Nanobody mutations against SecB

The target is preprotein translocase subunit SecB from a Candidatus Woesearchaeota archaeon: MPIIGHQITKILGKRGEPEKNLKINANVELKDVRKHDVFIAGDKKPSLDFEFEFTIKYGETAGGININGILFYTGDKAELDKLDKMWKKDKKLEPDMVIGVLNRAMELGYIESIPLSERLRLPPPMRLPHFVKEENQKK

The starting nanobody, numbered sequentially along its chain, is: EVQLVESGGGLVQAGESLRLSCAASGSDSVFLKMGWYRQPPGKQREGVAAINLFGGTEYAESVKGRFAISKANAKNTVYLQMNSLRPEDTAVYYCKVKELVLDYWGQGTQVTVSS

All structures and binding outcomes here are predictions, with no affinity measurements behind them.

Problem. Binder Ser29 in CDR1 grazes target Lys92, and Leu53 in CDR2 grazes target Val28 and Leu102. Could Ser29Glu with Leu53Phe weaken the interaction?

Solution. Yes, it likely weakens it, so the starting design remains the incumbent, the best so far. No reliable pose emerges, and neither mutation can be blamed individually.

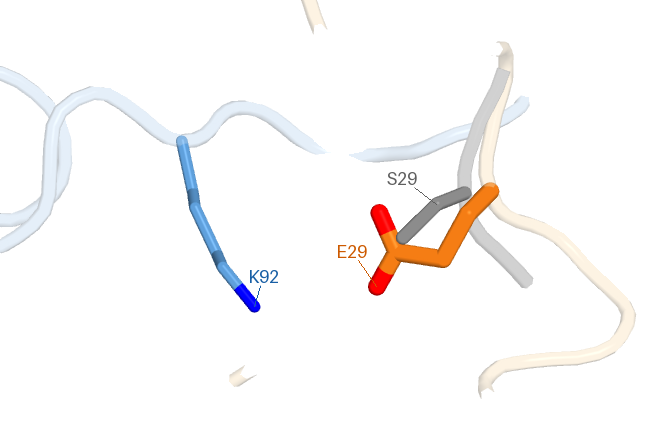
Ser29Glu near target Lys92, with the old side chain gray, the new one orange and target residues blue. Only one of the repeated predictions is pictured each time, with dashes for its possible hydrogen bonds; a bond that most other predictions lack is treated as absent in the text.

Problem. Binder Leu102 in CDR3 rests against target Lys91. Is the Leu102Pro candidate a weaker or stronger partner?

Solution. Much weaker, it appears, with no dependable predicted pose. Proline restricts the backbone and lacks an amide hydrogen, so it may distort the loop.

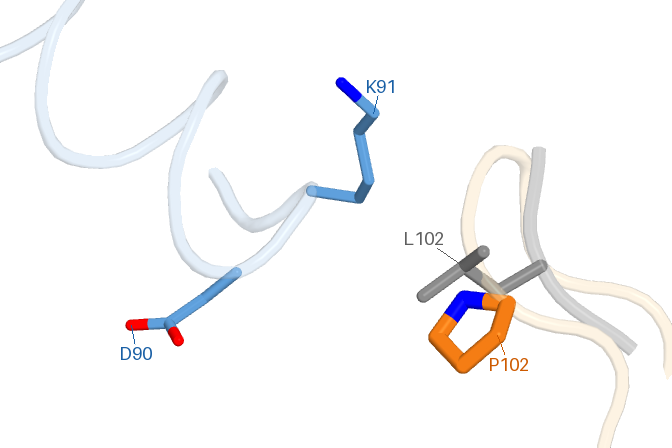
Leu102Pro, overlaid on the incumbent's pose, near target Asp90 and Lys91.

Problem. Binder Glu99 in CDR3 forms a salt bridge with target Lys92. Is Glu99Leu predicted to strengthen or weaken binding?

Solution. It is predicted to weaken it, and the placement becomes uncertain. Leucine cannot pair with lysine's charge, which may explain the loss.

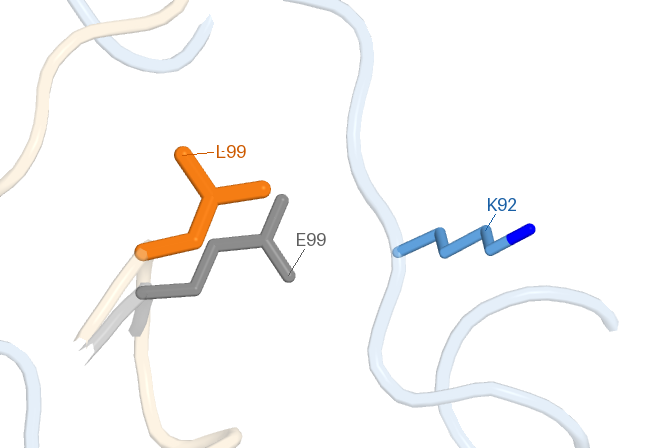
Glu99Leu near target Lys92.

Problem. Binder Val30 in CDR1 contacts target Val98, while Phe54 in CDR2 covers target Ala26, Asn27, Val28 and Met106. Can Val30Trp with Phe54Val be regarded as beneficial?

Solution. No, the pair is predicted to be highly detrimental and yields no credible pose. Tryptophan may crowd its site, while valine may cover too little surface.

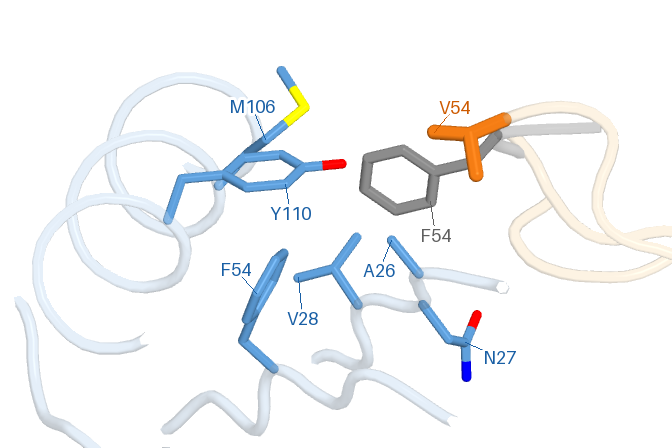
Phe54Val, overlaid on the incumbent's pose, near target Ala26, Asn27, Val28 and Met106.

Problem. Binder Ser29 skims target Lys92, and Leu32, also in CDR1, lies against target Glu29 and Leu102. Would Ser29Gly with Leu32Met hurt binding?

Solution. No, it should actually help, and this candidate becomes the incumbent. Gly29 skims target Pro95, and Met32 keeps target Leu102. Binder Asn52, Leu100 and Val101 gain contacts with target Asn27, Lys92 and Lys31, respectively, though Asn52 loses its hydrogen bond to target Ala26. Added flexibility from either mutation may let the loops settle.

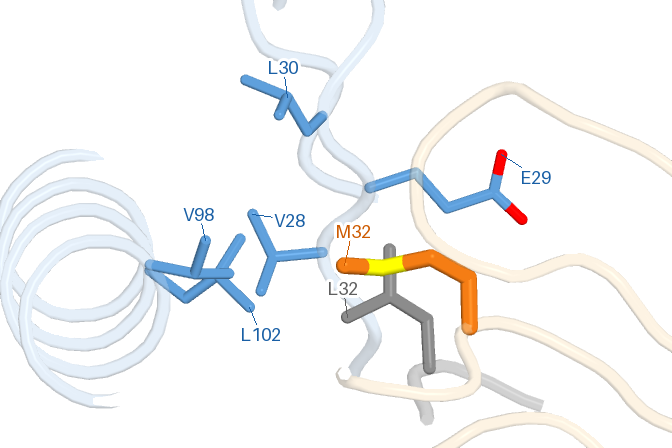
Leu32Met near target Glu29 and Leu102.

Problem. Binder Lys33 in CDR1 brushes target Glu29, and binder Leu102 meets target Lys91. Could Lys33Arg with Leu102Lys weaken the interaction?

Solution. Unlikely; it should stay similar, so the incumbent stands. Arg33 finds no lasting contact, while Lys102 still meets target Lys91, its hydrocarbon stem perhaps substituting for leucine.

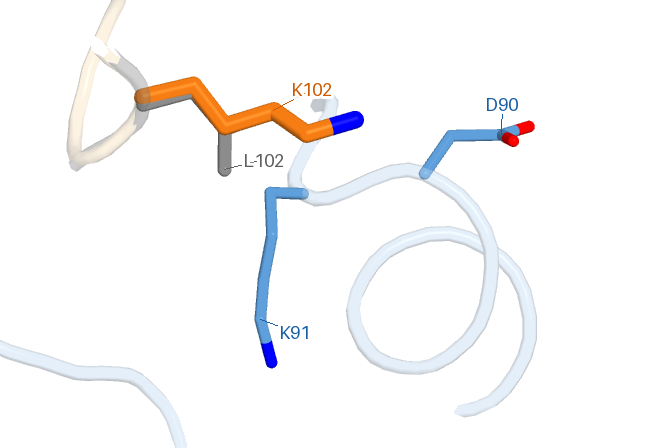
Leu102Lys near target Asp90 and Lys91.

Problem. Binder Phe54 covers target Asn27, Val28 and Met106, and Glu58 in CDR2 grazes target Lys57. Is Phe54Val with Glu58Pro a weaker or stronger partner?

Solution. Weaker, the prediction suggests. Val54 gains target Ala26 but loses Val28, and Pro58 has no steady partner. Reduced coverage or a constrained backbone could be responsible.

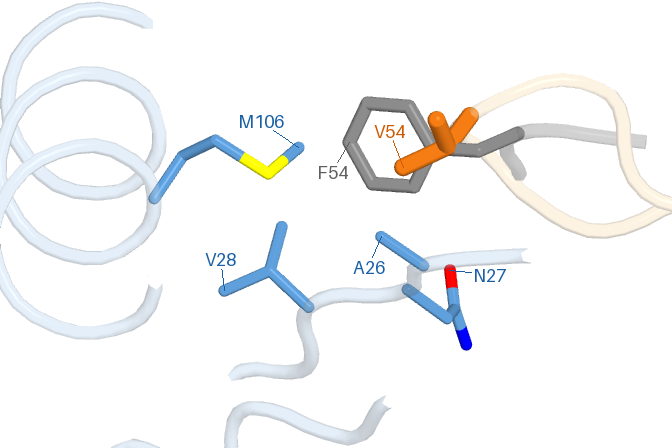
Phe54Val near target Ala26, Asn27, Val28 and Met106.

Problem. Binder Asp28 in CDR1 lightly meets target Pro95. Is Asp28Glu predicted to strengthen or weaken binding?

Solution. Neither; predicted binding stays about the same, as does the faint contact. Keeping the charge at a peripheral site probably changes little, and the incumbent stays.

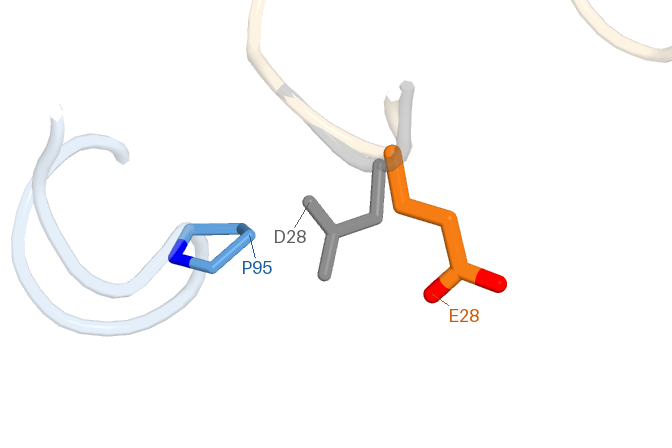
Asp28Glu near target Pro95.

Problem. Binder Phe54 sits on target Asn27, Val28 and Met106. Can Phe54Tyr be regarded as beneficial?

Solution. Yes, it is predicted to be beneficial and is carried forward. Tyr54 keeps those partners, and binder Val30 now reaches target Pro95. The hydroxyl may suit this partly polar surface, though no new hydrogen bond explains the gain.

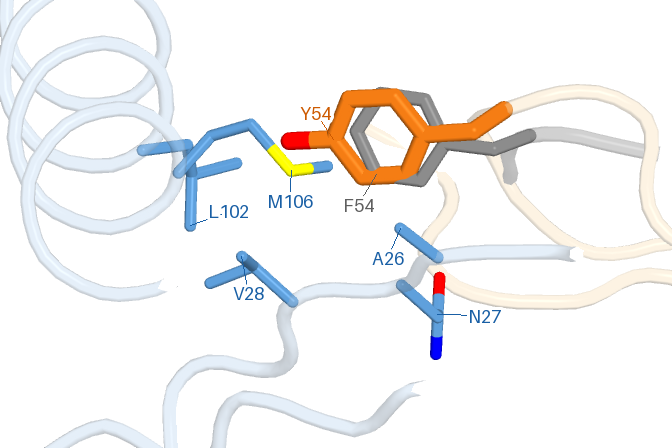
Phe54Tyr near target Asn27, Val28 and Met106.

Problem. Binder Val30 contacts target Pro95 and Val98, while Tyr54 covers target Asn27, Val28 and Met106. Would Val30Ile with Tyr54Arg hurt binding?

Solution. No, it should help, and both mutations join the incumbent. Ile30 lies against helical target residues Val98 and Ile99. Arg54 contacts target Ala26, Asn27 and Met106 and makes backbone hydrogen bonds to Asn25 and Asn27. Binder Asn52 and Leu53 also bond to target Asn25 and Asn27, respectively. Closer pairing with this strand plausibly outweighs contacts lost by binder Met32 and Leu100, although the mutations share the credit.

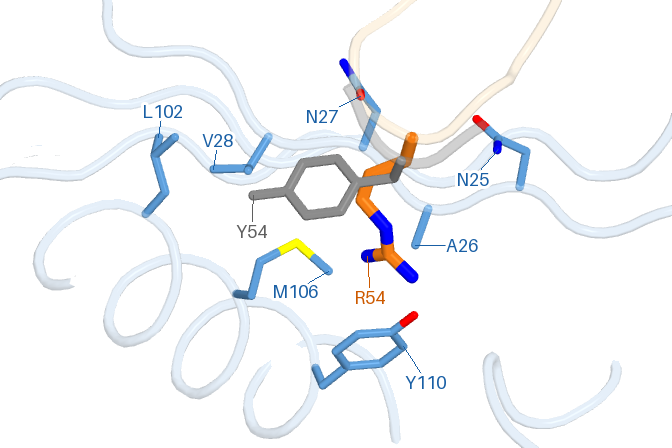
Tyr54Arg near target Asn25, Ala26, Asn27 and Met106.

Problem. Binder Glu58 grazes target Lys57. Could Glu58Asp weaken the interaction?

Solution. Unlikely; it should stay similar, and it is not kept. Asp58 forms a salt bridge with target Lys57, but pairing charges may gain little when water competes for them.

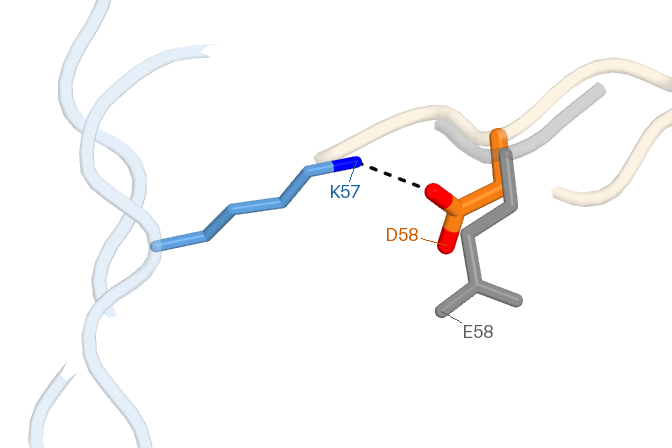
Glu58Asp near target Lys57.

Problem. Binder Leu102 leans on target Lys91. Is the Leu102Phe candidate a weaker or stronger partner?

Solution. Far weaker, it appears, with no trustworthy predicted pose. Since lysine seemed tolerated and proline did not, this position may need flexibility that a bulky ring lacks.

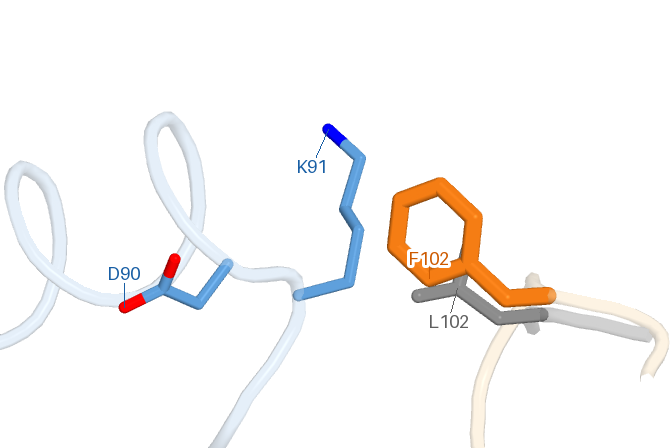
Leu102Phe, overlaid on the incumbent's pose, near target Asp90 and Lys91.

Problem. Binder Gly56 in CDR2 skims target Asn25, and Val101 in CDR3 nestles against target Lys31, Trp87 and Lys91. Is Gly56Tyr with Val101Phe predicted to strengthen or weaken binding?

Solution. It is predicted to weaken it greatly, leaving the placement unresolved. Either ring could overcrowd a site that held a small residue.

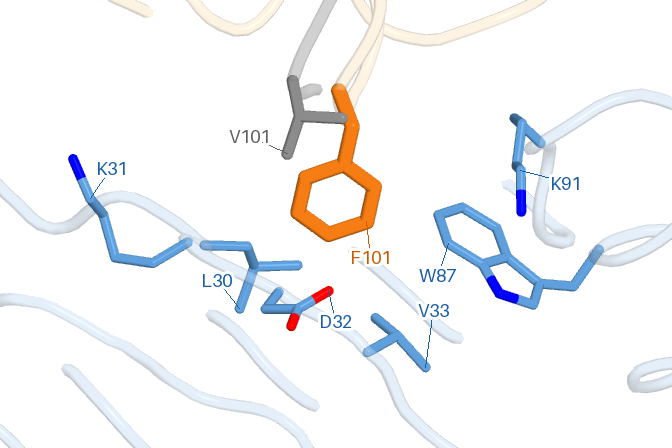
Val101Phe near target Lys31, Trp87 and Lys91.

Problem. Binder Glu58 brushes target Lys57, while Leu100 in CDR3 contacts hydrophobic target residues Trp87, Leu93 and Val98. Can Glu58Trp with Leu100Gln be regarded as beneficial?

Solution. No, the pair is predicted to be inconsequential, and the incumbent holds. Trp58 makes no persistent contact. Gln100 meets target Lys92 and hydrogen-bonds to the backbone of target Leu93, perhaps compensating for lost hydrophobic packing.

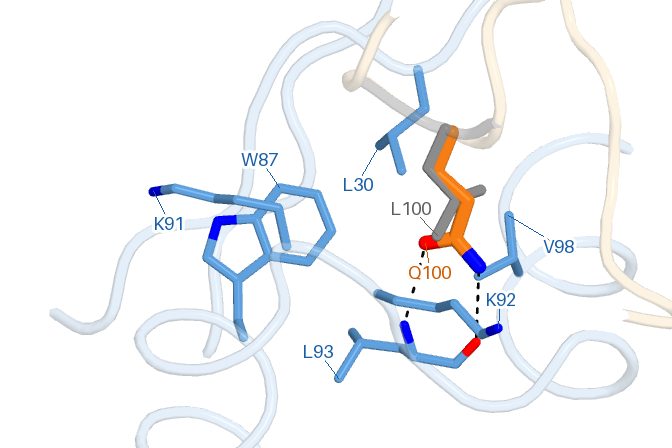
Leu100Gln near target Trp87, Lys92, Leu93 and Val98.

Problem. Binder Thr57 in CDR2 grazes target Lys57, and Leu100 sits among target Trp87, Leu93 and Val98. Would Thr57Ile with Leu100Phe hurt binding?

Solution. Yes, it is predicted to hurt badly, and no convincing pose remains. Phenylalanine may be too large here, though losing threonine's hydroxyl could also matter.

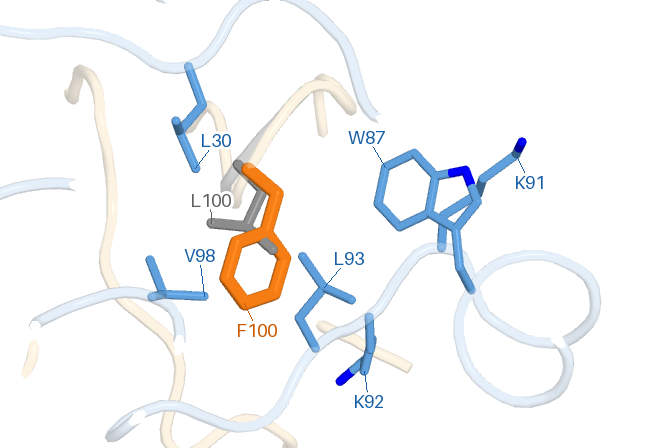
Leu100Phe near target Trp87, Leu93 and Val98.

Problem. Binder Arg54 bonds to target Asn25 and Asn27 and contacts Ala26 and Met106; binder Leu100 meets target Trp87, Leu93 and Val98. Could Arg54Asn with Leu100Gly weaken the interaction?

Solution. Yes, it likely weakens it severely. Asn54 bonds to target Ala26 and Asn27 but loses Met106, and Gly100 merely skims target Leu30. A new salt bridge between binder Lys98 and target Glu29 apparently cannot offset the lost packing.

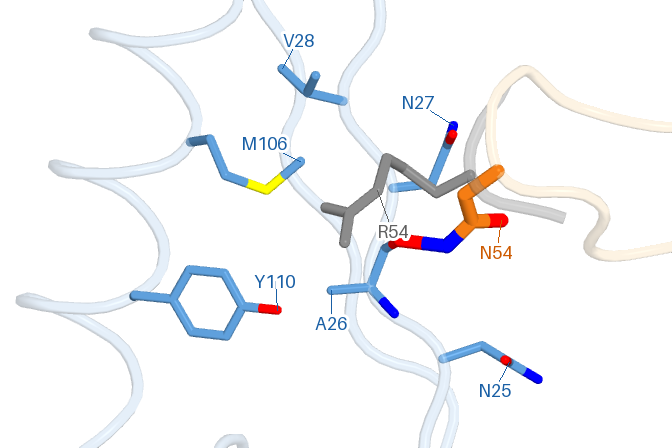
Arg54Asn near target Asn25, Ala26, Asn27 and Met106.

Problem. Binder Ile30 contacts target Val98 and Ile99, and Leu53 makes a backbone hydrogen bond to target Asn27. Is Ile30Leu with Leu53Ile a weaker or stronger partner?

Solution. Weaker, according to the prediction. Leu30 loses target Ile99, and Ile53 only brushes target Asn27 and Val28, without the bond. Side-chain size is unchanged, so branching probably matters at one or both positions.

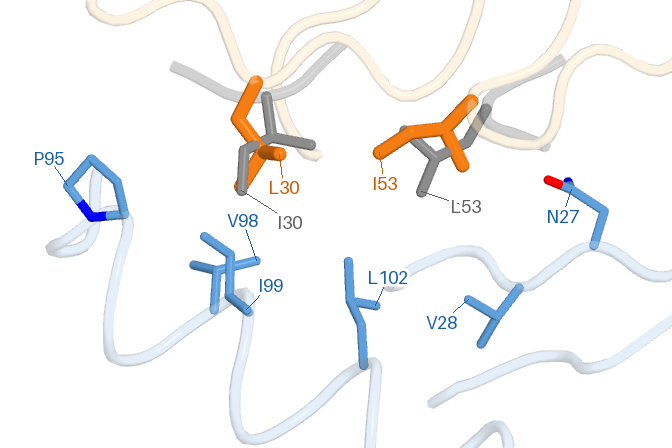
Ile30Leu and Leu53Ile near target Asn27, Val28, Val98 and Ile99.

Problem. Binder Arg54 engages target Asn25, Ala26, Asn27 and Met106, and Leu100 rests on target Trp87, Leu93 and Val98. Is Arg54Tyr with Leu100Gly predicted to strengthen or weaken binding?

Solution. It is predicted to weaken it sharply, with no reliable pose. Tyrosine served well earlier and both Gly100 candidates fare badly, so removing leucine is the likelier cause, though never tested alone.

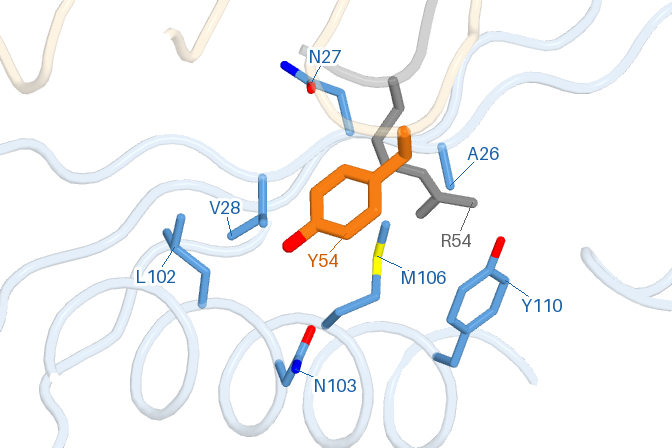
Arg54Tyr near target Ala26, Asn27, Val28 and Met106.

The best design differs from the start by Ser29Gly, Val30Ile, Leu32Met and Phe54Arg. It has a confidently modelled interface and is predicted to bind far better: EVQLVESGGGLVQAGESLRLSCAASGSDGIFMKMGWYRQPPGKQREGVAAINLRGGTEYAESVKGRFAISKANAKNTVYLQMNSLRPEDTAVYYCKVKELVLDYWGQGTQVTVSS

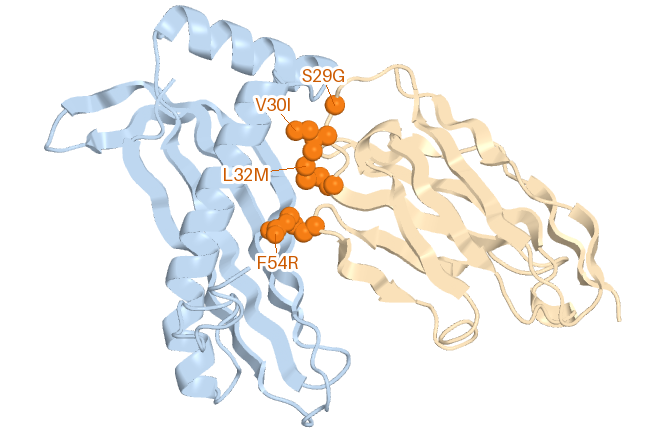
The final complex, with the target pale blue, the binder pale orange and the changed side chains as orange spheres.

Against this target, the predictions favor binder Asn52, Leu53 and Arg54 hydrogen-bonding along the strand at target Asn25 and Asn27, with a long or aromatic side chain at position 54 reaching target Met106. In CDR1, they favor Ile30 against target Val98 and Ile99, alongside Gly29 and Met32. In CDR3, they favor moderately sized aliphatic residues at 100 to 102 around target Trp87, Lys91, Leu93 and Val98, although glutamine at 100 and lysine at 102 appear tolerated. Binder Glu99 seems worth keeping, and Lys64 pairs with target Glu60.

The predictions argue against proline or phenylalanine at binder position 102. Less certainly, because these mutations came in pairs, they disfavor aromatic rings at 30, 53, 56, 100 and 101, valine at 54 and glycine at 100.